# A nanobody against an HK97 gp10 family phage protein

The target is an HK97 gp10 family phage protein from Neisseriales, or possibly one domain of it: MSFELDLSRFGDRAADEIDKACRKITLETFRGVILKTPVDTGRARGAWGIGADPADRLDPSGGAAVADVVQALRPGVFRNGGEMVLSNNLPYIGRLEYGYSQQAPGGMVRLTLTEIVSKYR

The starting nanobody (VHH) is: QVQLQESGGGLVQPGGSLRLSCAASGSVTDDTIFGWYRQPPGKQREWVATIIIDDMTLYADSVKGRFAISRDNAKNTVYLQMNDLKPEDTAVYYCNANAESGTSWGQGTQVTVSS

Computed backbone of the complex, before any changes:
């Protein structure tokens, strides 16, 4: 019936808008974490990966990790309630986050989350 | 499903400017993510800039403040304005589109910065 069809089209449009918002926030958050990660050789920045797949590279600029995030954020990726995880399996990543580094004394994740929350309040 | 064609590359002196264009066709939508990448001689392809929803732009540190990515949705064209060019900007520049239908790359356009 036309009533049922109209509800279906409205739902699809809402899901697309939610997907767009989630992709934008995810990109800003993951980019922030990567670029605030302390750099010496680039091993910590290069170890950020999407999902369960470990990254193992030197990436002092963070460009390869950011490119991976952009490639993962295809339109529609969140449409069906999907999730995206940025992970880092470097043994000392926790020490970098919790104040053992001059470059990111407040933590790359915590500082990024503070900025994102402030932006989208 | 998205087809990309770059143009606007060339030879320019240090300190000069170029504007690259990327004409997109096919399954382009307003939420398609466009980007520019470059491959310097003898090096791997590296990310330069991205433009996404609501014209949010992101830049690699090496080009921030000198390069500007933009798009014209009426023409389905993405631009990279490159100012204050340096010899290290010499590379083949590639346009990239990330759409629901998949990822697409252009053929590349050569930019050479040399005195």
């Amino acid at each position: 019936m036309s009533f049922e069809l109209d509800l279906s089209r409205f739902g699809d449009r809402a899901a697309d808008e939610i997907d767009k918002a989630c992709r934008k926030i995810t990109l800003e958050t993951f980019r922030g974490v990567i670029l605030k990660t302390p750099v010496d050789t680039g091993r910590a920045r290069g170890a950020w990966g999407i999902g369960a797949d470990p990254a193992d590279r030197l990436d002092p600029s963070g460009g390869a990790a950011v490119a991976d995030v952009v490639q993962a954020l295809r339109p529609g990726v969140f449409r069906n309630g999907g999730e995206m995880v940025l992970s880092n399996n470097l043994p000392y990543i926790g020490r970098l986050e919790y104040g053992y580094s001059q470059q990111a004394p407040g933590g790359m994740v915590r500082l990024t989350l503070t900025e994102i929350v402030s932006k989208y309040r | 499903q998205v087809q990309l064609q770059e143009s606007g590359g060339g030879l320019v002196q240090p300190g000069g400017s170029l504007r690259l264009s990327c004409a997109a066709s096919g399954s382009v939508t307003d939420d398609t993510i466009f980007g520019w990448y470059r491959q310097p001689p003898g090096k791997q392809r590296e990310w330069v800039a991205t433009i996404i929803i609501d014209d949010m732009t992101l830049y690699a540190d090496s080009v921030k403040g000198r390069f500007a990515i933009s798009r014209d949705n009426a023409k389905n064209t993405v631009y990279l304005q490159m100012n204050d060019l340096k010899p290290e900007d010499t590379a083949v520049y590639y346009c990239n589109a990330n759409a629901e239908s998949g990822t697409s790359w252009g053929q590349g356009t050569q930019v050479t910065v040399s005195s």

The site spans two helical stretches of the target and nearby loops. One stretch presents Lys20, Arg23, Lys24, Leu27 and Arg31, mainly to the nanobody's CDR1 and CDR2. The other runs from Gly63 to Gln71, leads into a loop bearing Arg74 and Pro75, and chiefly faces the framework and CDR3.

Every structure and effect on binding described here is computed, not measured. Residues are numbered sequentially along each chain, without an antibody numbering scheme. Each mutant is made from, and compared with, the best design so far.

## CDR2 and the Gln71 contact

D54N removes the charge from CDR2's Asp54, which only grazes target Lys24. Predicted binding is essentially unchanged, and the starting design stays. Asn54 finds no steady partner, so the charge appears to contribute little.

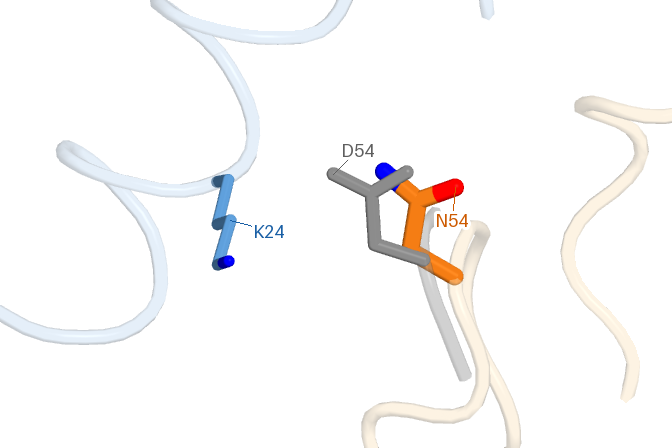
D54N near target Lys24, with the old side chain in gray, the new one in orange and target residues in blue. These views use one predicted model apiece and draw its polar contacts as dashes; some don't hold up in repeat predictions, and the text doesn't count them.

In CDR3, Asn98 hydrogen-bonds to the backbone of target Val70 and Gln71 and rests against Arg74. With N98R, the modelled interaction gets far weaker, and the substitution is dropped. No reliable binding arrangement emerges. Arginine may be too long for this space, and it brings positive charge toward target Arg74.

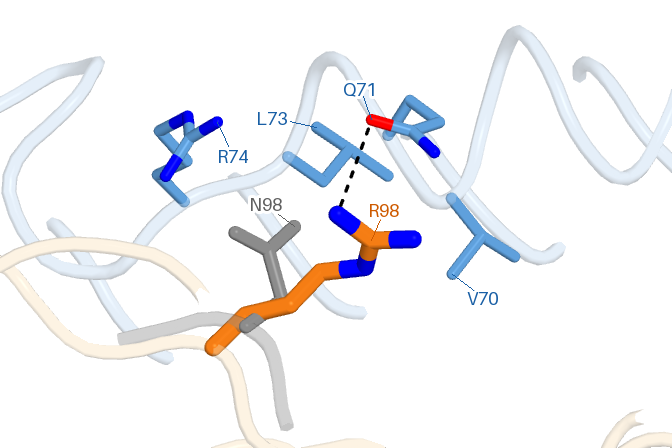
N98R with target Val70, Gln71, Leu73 and Arg74.

L58R replaces a CDR2 leucine that lies against target Leu27 and Arg31. This mutant is predicted to bind much more weakly and is discarded. Its placement is uncertain, but trading a hydrophobic contact for a positive charge beside another arginine is a plausible cause.

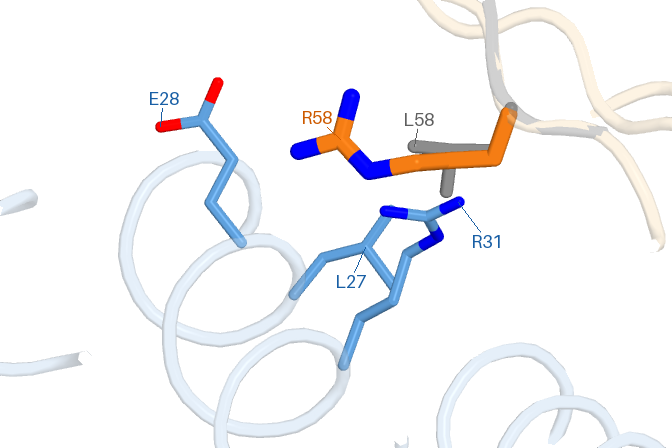
L58R, laid onto the earlier design's pose, with target Leu27, Glu28 and Arg31.

I53V shortens the CDR2 side chain that leans on target Lys20. The modelled interface holds level, so Ile53 stays. Valine keeps the contact, suggesting that the extra carbon is dispensable.

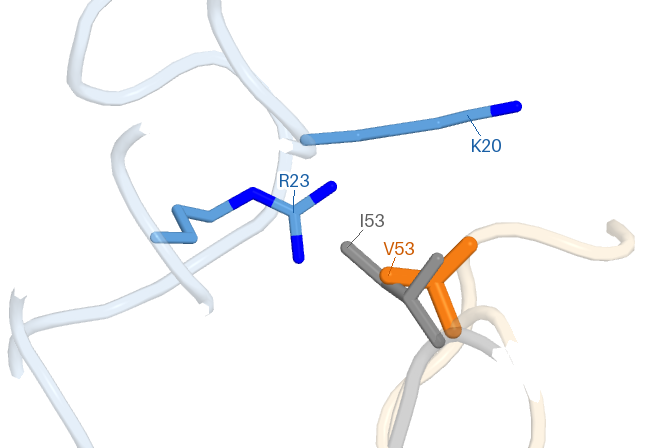
I53V beside target Lys20 and Arg23.

## CDR1 and the margins of the site

Asp30 in CDR1 forms a salt bridge with target Lys20. D30P makes little difference to predicted binding and is not adopted. Pro30 has no lasting target contact, and the binder's Met56 loses touch with target Lys24. The salt bridge seems expendable, perhaps because water competes for exposed charges.

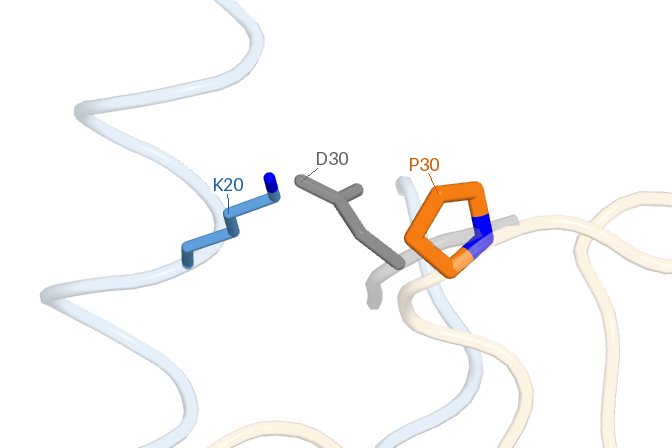
D30P beside target Lys20.

T32P and I53T come together, replacing a CDR1 threonine that skims target Pro75 and the isoleucine on target Lys20. The pair is predicted to impair binding and is set aside. Pro32 stays peripheral, Thr53 hardly reaches Lys20, and the binder's Asp31 loses its contacts with target Lys20 and Arg23. Proline may reshape the loop, or threonine may be too polar where valine sufficed.

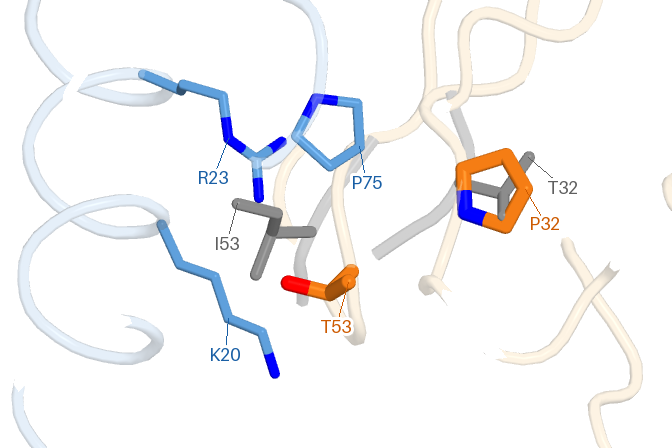
T32P and I53T with target Lys20, Arg23 and Pro75.

Asp31 in CDR1 pairs with target Arg23 and touches Lys20 and Pro75, but also lies near the like-charged Asp19. D31L is combined with G102N, at a CDR3 glycine that brushes target Arg74. The modelled interface deteriorates sharply, and neither is kept. With no trustworthy complex to inspect, the loss cannot be assigned to either substitution.

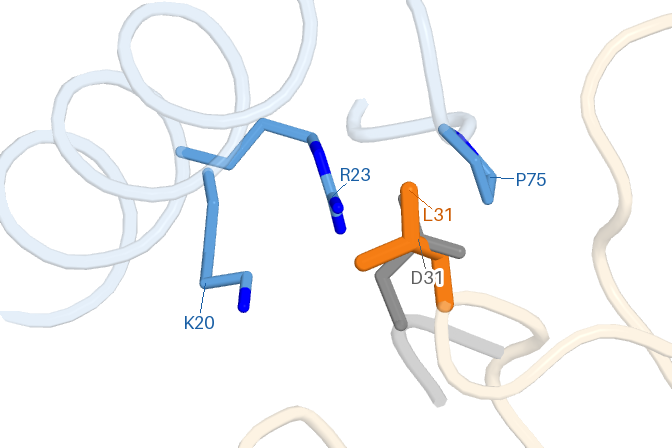
D31L with target Lys20, Arg23 and Pro75.

Y59F removes the hydroxyl from a CDR2 tyrosine that scarcely meets target Arg31. Predicted binding is about the same, and Tyr59 remains. Phe59 is equally marginal, although the binder's Met56 gains contact with target Leu27. The hydroxyl appears unimportant.

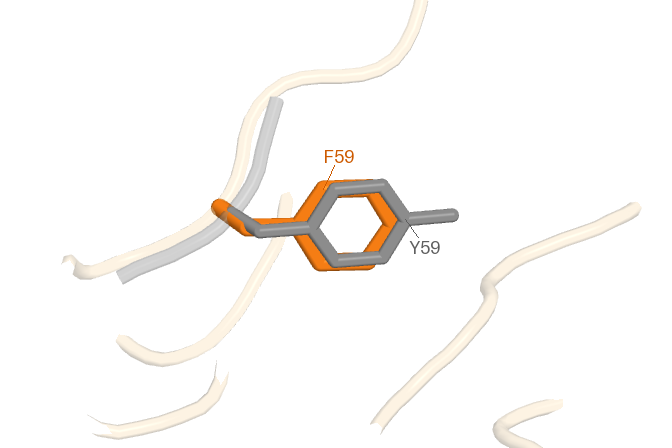
Y59F, with no target residue close enough to be drawn.

G102Q alone alters the glycine near target Arg74. The mutant is predicted to bind more weakly and is not retained. It has no well-defined position on the target. CDR3 may need glycine's backbone freedom or small size here, which could also have mattered with G102N.

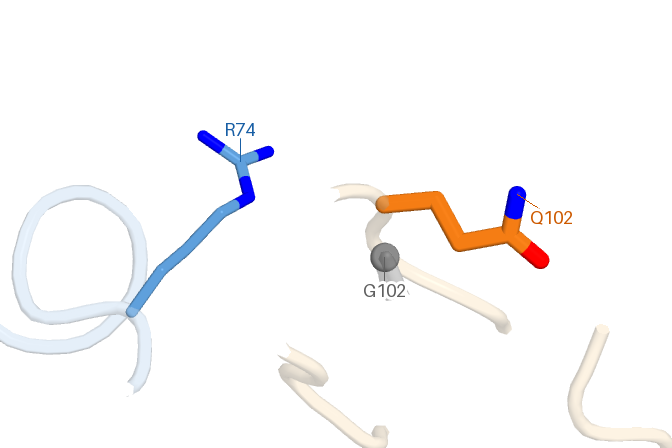
G102Q near target Arg74.

D31S replaces the aspartate between target Asp19 and Arg23, while T103N replaces a CDR3 threonine in faint contact with target Gln71 and Arg74. Together they are predicted to improve binding, and this becomes the best design so far. Ser31 keeps the Pro75 contact, giving up both the salt bridge and the like-charge encounter. Asn103 has no steady partner in this model. The binder's Glu100 gains contact with target Gly76, while its Trp47 and Met56 lose target Val66 and Lys24, respectively. Relief of repulsion may help, but neither substitution can be credited alone.

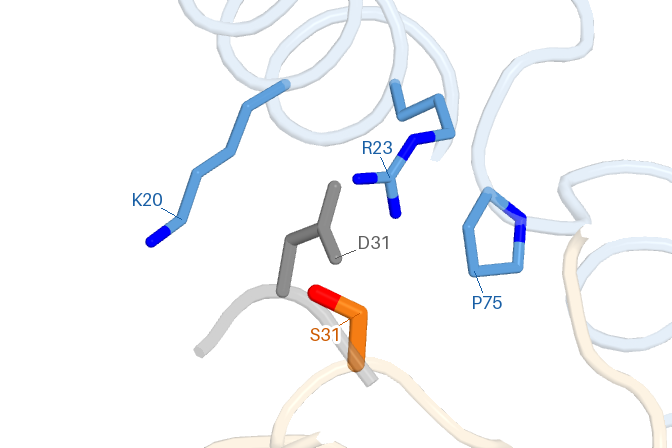
D31S with target Lys20, Arg23 and Pro75.

## Around target Val70, Gln71 and Arg31

N98Y and A99W put aromatic rings into CDR3. Asn98 now hydrogen-bonds to the backbone and side chain of target Gln71, and Ala99 lightly touches target Arg74 and Pro75. The modelled interaction gets much weaker, and both are rejected. No dependable complex forms, possibly because one or both rings are too bulky.

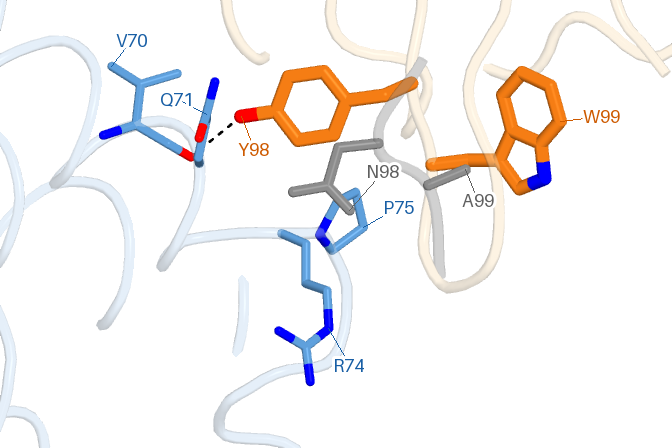
N98Y and A99W with target Val70, Gln71, Arg74 and Pro75.

N98V exchanges that same asparagine, with its bonds to target Gln71, for a small hydrophobic residue. The mutant is predicted to bind more tightly and is carried forward. Val98 nestles against target Val70, Gln71 and Arg74. The binder's Ser31 gains a backbone hydrogen bond to target Arg23, Ile33 meets target Leu73, and Tyr37 meets target Ala67, while Glu100 slips off target Pro75 and Gly76. Given the arginine and tyrosine mutants, this position seems to reward compact packing over either hydrogen bonding or bulk.

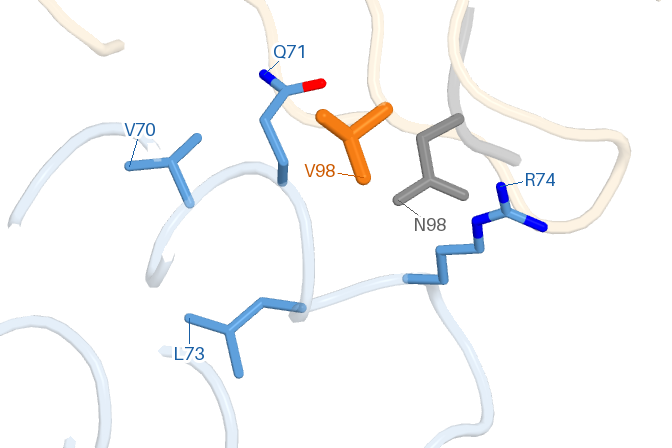
N98V with target Val70, Gln71, Leu73 and Arg74.

Y59Q removes the ring from Tyr59, whose backbone now hydrogen-bonds to target Arg31. The modelled interaction is comparable, so tyrosine stays. Gln59 makes the same bond. A contact through the backbone probably explains why both phenylalanine and glutamine are tolerated.

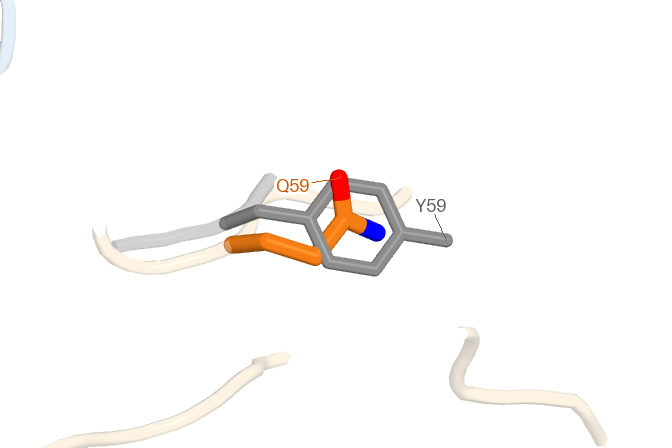
Y59Q, with no target residue near enough to be shown.

In the best design so far, Asn103 hydrogen-bonds to target Arg74 and to the backbone and side chain of Gln71. N103D is predicted to impair binding and is dropped. Asp103 forms a salt bridge with Arg74 but loses the Gln71 bonds. The binder's Val98, Trp47 and Ile52 also lose packing contacts, though Met56 gains one. Aspartate lacks the amide's hydrogen-bond donor, and the new charge pair apparently cannot compensate.

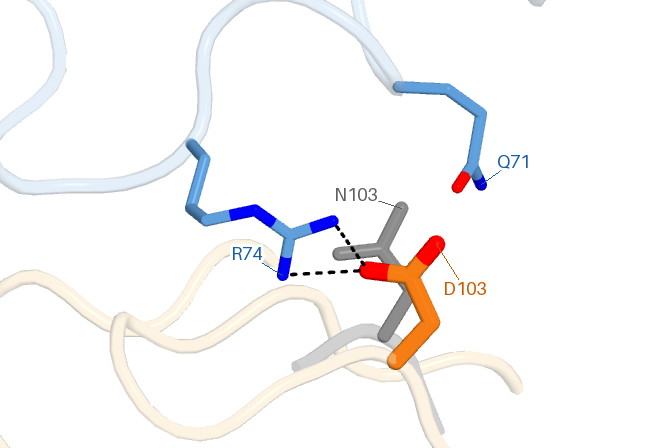
N103D with target Gln71 and Arg74.

T50M and E100V alter two residues now in only slight contact: CDR2's Thr50 with target Leu27 and Val70, and CDR3's Glu100 with target Pro75. The modelled interface deteriorates greatly, and the pair is discarded. The binder's placement becomes unreliable, and the old contacts do not explain why.

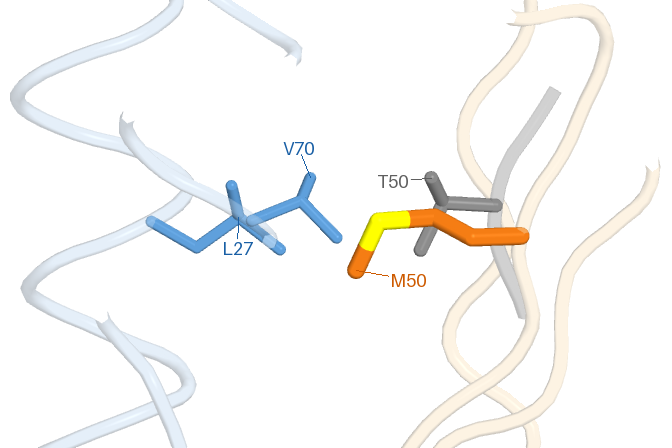
T50M with target Leu27 and Val70.

T50S and E100L revisit those lightly engaged positions, this time shrinking the threonine. Predicted binding is again far weaker, with no settled complex, and neither is kept. Both mutants make position 100 hydrophobic, and Glu100 paired with target Arg79 in the starting design, so its charge may matter. A need for threonine at position 50 fits equally well.

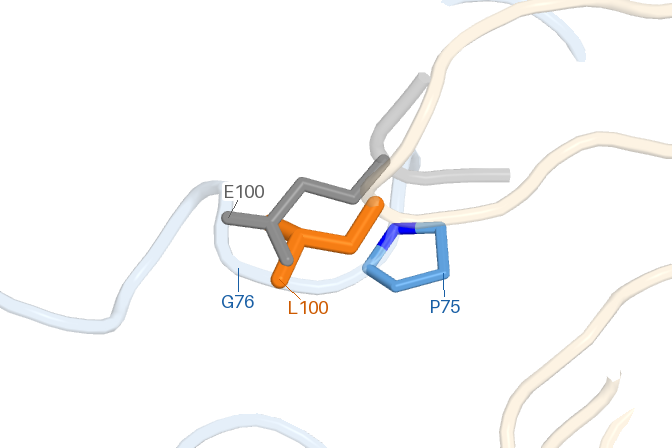
E100L with target Pro75 and Gly76.

## Between the target's helices

I33F enlarges the CDR1 side chain resting on target Leu73. The modelled interaction gets stronger, making this the best design so far. Phe33 keeps Leu73 and also reaches target Arg23 and Leu27, probably filling hydrophobic space that isoleucine left open. In the framework, Gln44 gains contacts with target Ala64 and the backbone of target Leu58, and Glu46 hydrogen-bonds to target Ser61. The binder's Trp47 and Ile52 lose target Gly63 and Leu27, respectively.

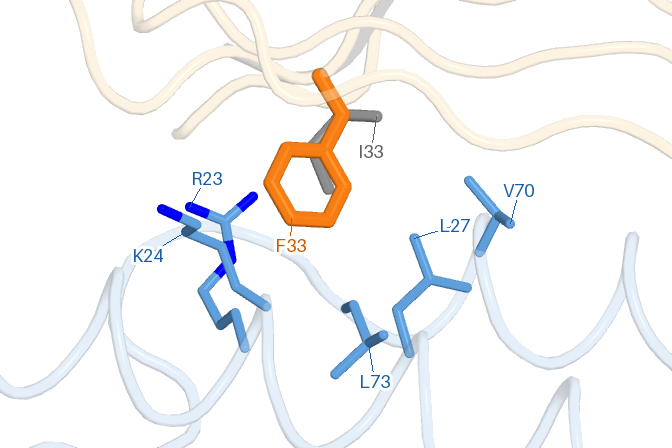
I33F with target Arg23, Lys24, Leu27, Val70 and Leu73.

N96D charges the CDR3 asparagine that hydrogen-bonds to target Gln71. The mutant is predicted to bind more weakly, so Asn96 stays. Asp96 keeps the bond, but the binder's Phe33 and Thr50 lose target Leu27, while its Trp47 and Ile53 regain target Gly63 and Lys20. Partly burying an unpaired charge may be costly and shift the packing.

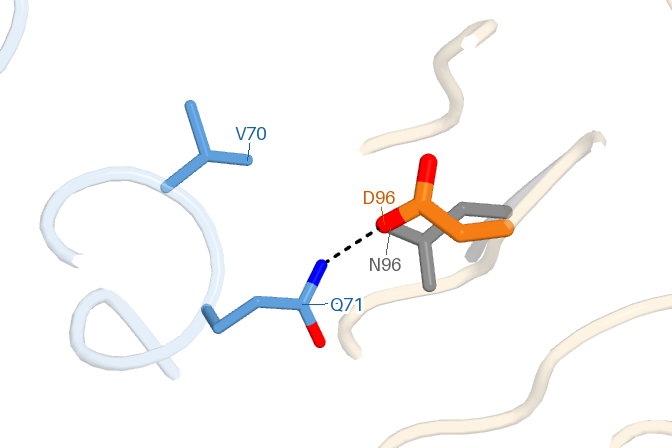
N96D with target Val70 and Gln71.

## The complex as a whole

The best design overall carries D31S, I33F, N98V and T103N: QVQLQESGGGLVQPGGSLRLSCAASGSVTDSTFFGWYRQPPGKQREWVATIIIDDMTLYADSVKGRFAISRDNAKNTVYLQMNDLKPEDTAVYYCNAVAESGNSWGQGTQVTVSS

It is predicted to bind far more tightly than the starting nanobody, although confidence in its modelled interface is only moderate.

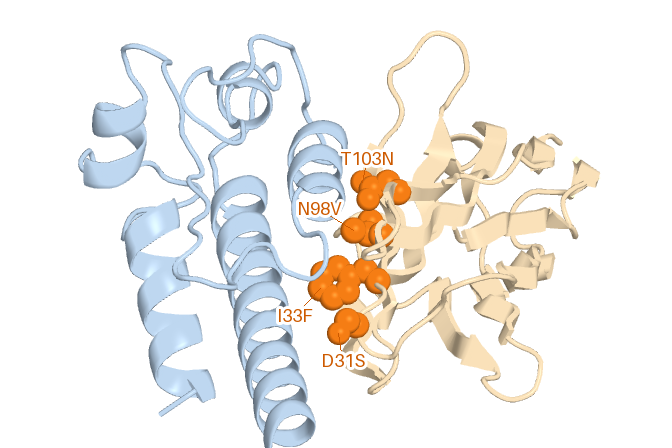
The final complex, with the target in pale blue, the binder in pale orange and side chains that differ from the start as orange spheres.

## What this target wants from a binder

The predictions favor hydrophobic side chains sized to their spaces: aromatic Phe33 against target Arg23, Leu27 and Leu73, compact Val98 against target Val70, Gln71 and Arg74, and the binder's Leu58 against target Leu27 and Arg31. Around target Gln71, they favor neutral amides at binder positions 96 and 103. Small, uncharged Ser31 suits CDR1, though it was tested only alongside Asn103. Framework Tyr37 and Trp47 add contacts near target Ala67, but were never varied.

Binder positions 30, 54 and 59 tolerate the substitutions tried, and position 53 accepts valine. The models argue against arginine at 58 or 98, aspartate at 96 or 103, a pair of large rings at 98 and 99, and replacing Gly102 with glutamine. They also discourage changing Thr50 and Glu100 together, or pairing Pro32 with Thr53. Although the site is rich in positive charge, they favor close packing and neutral hydrogen bonds over added negative charge.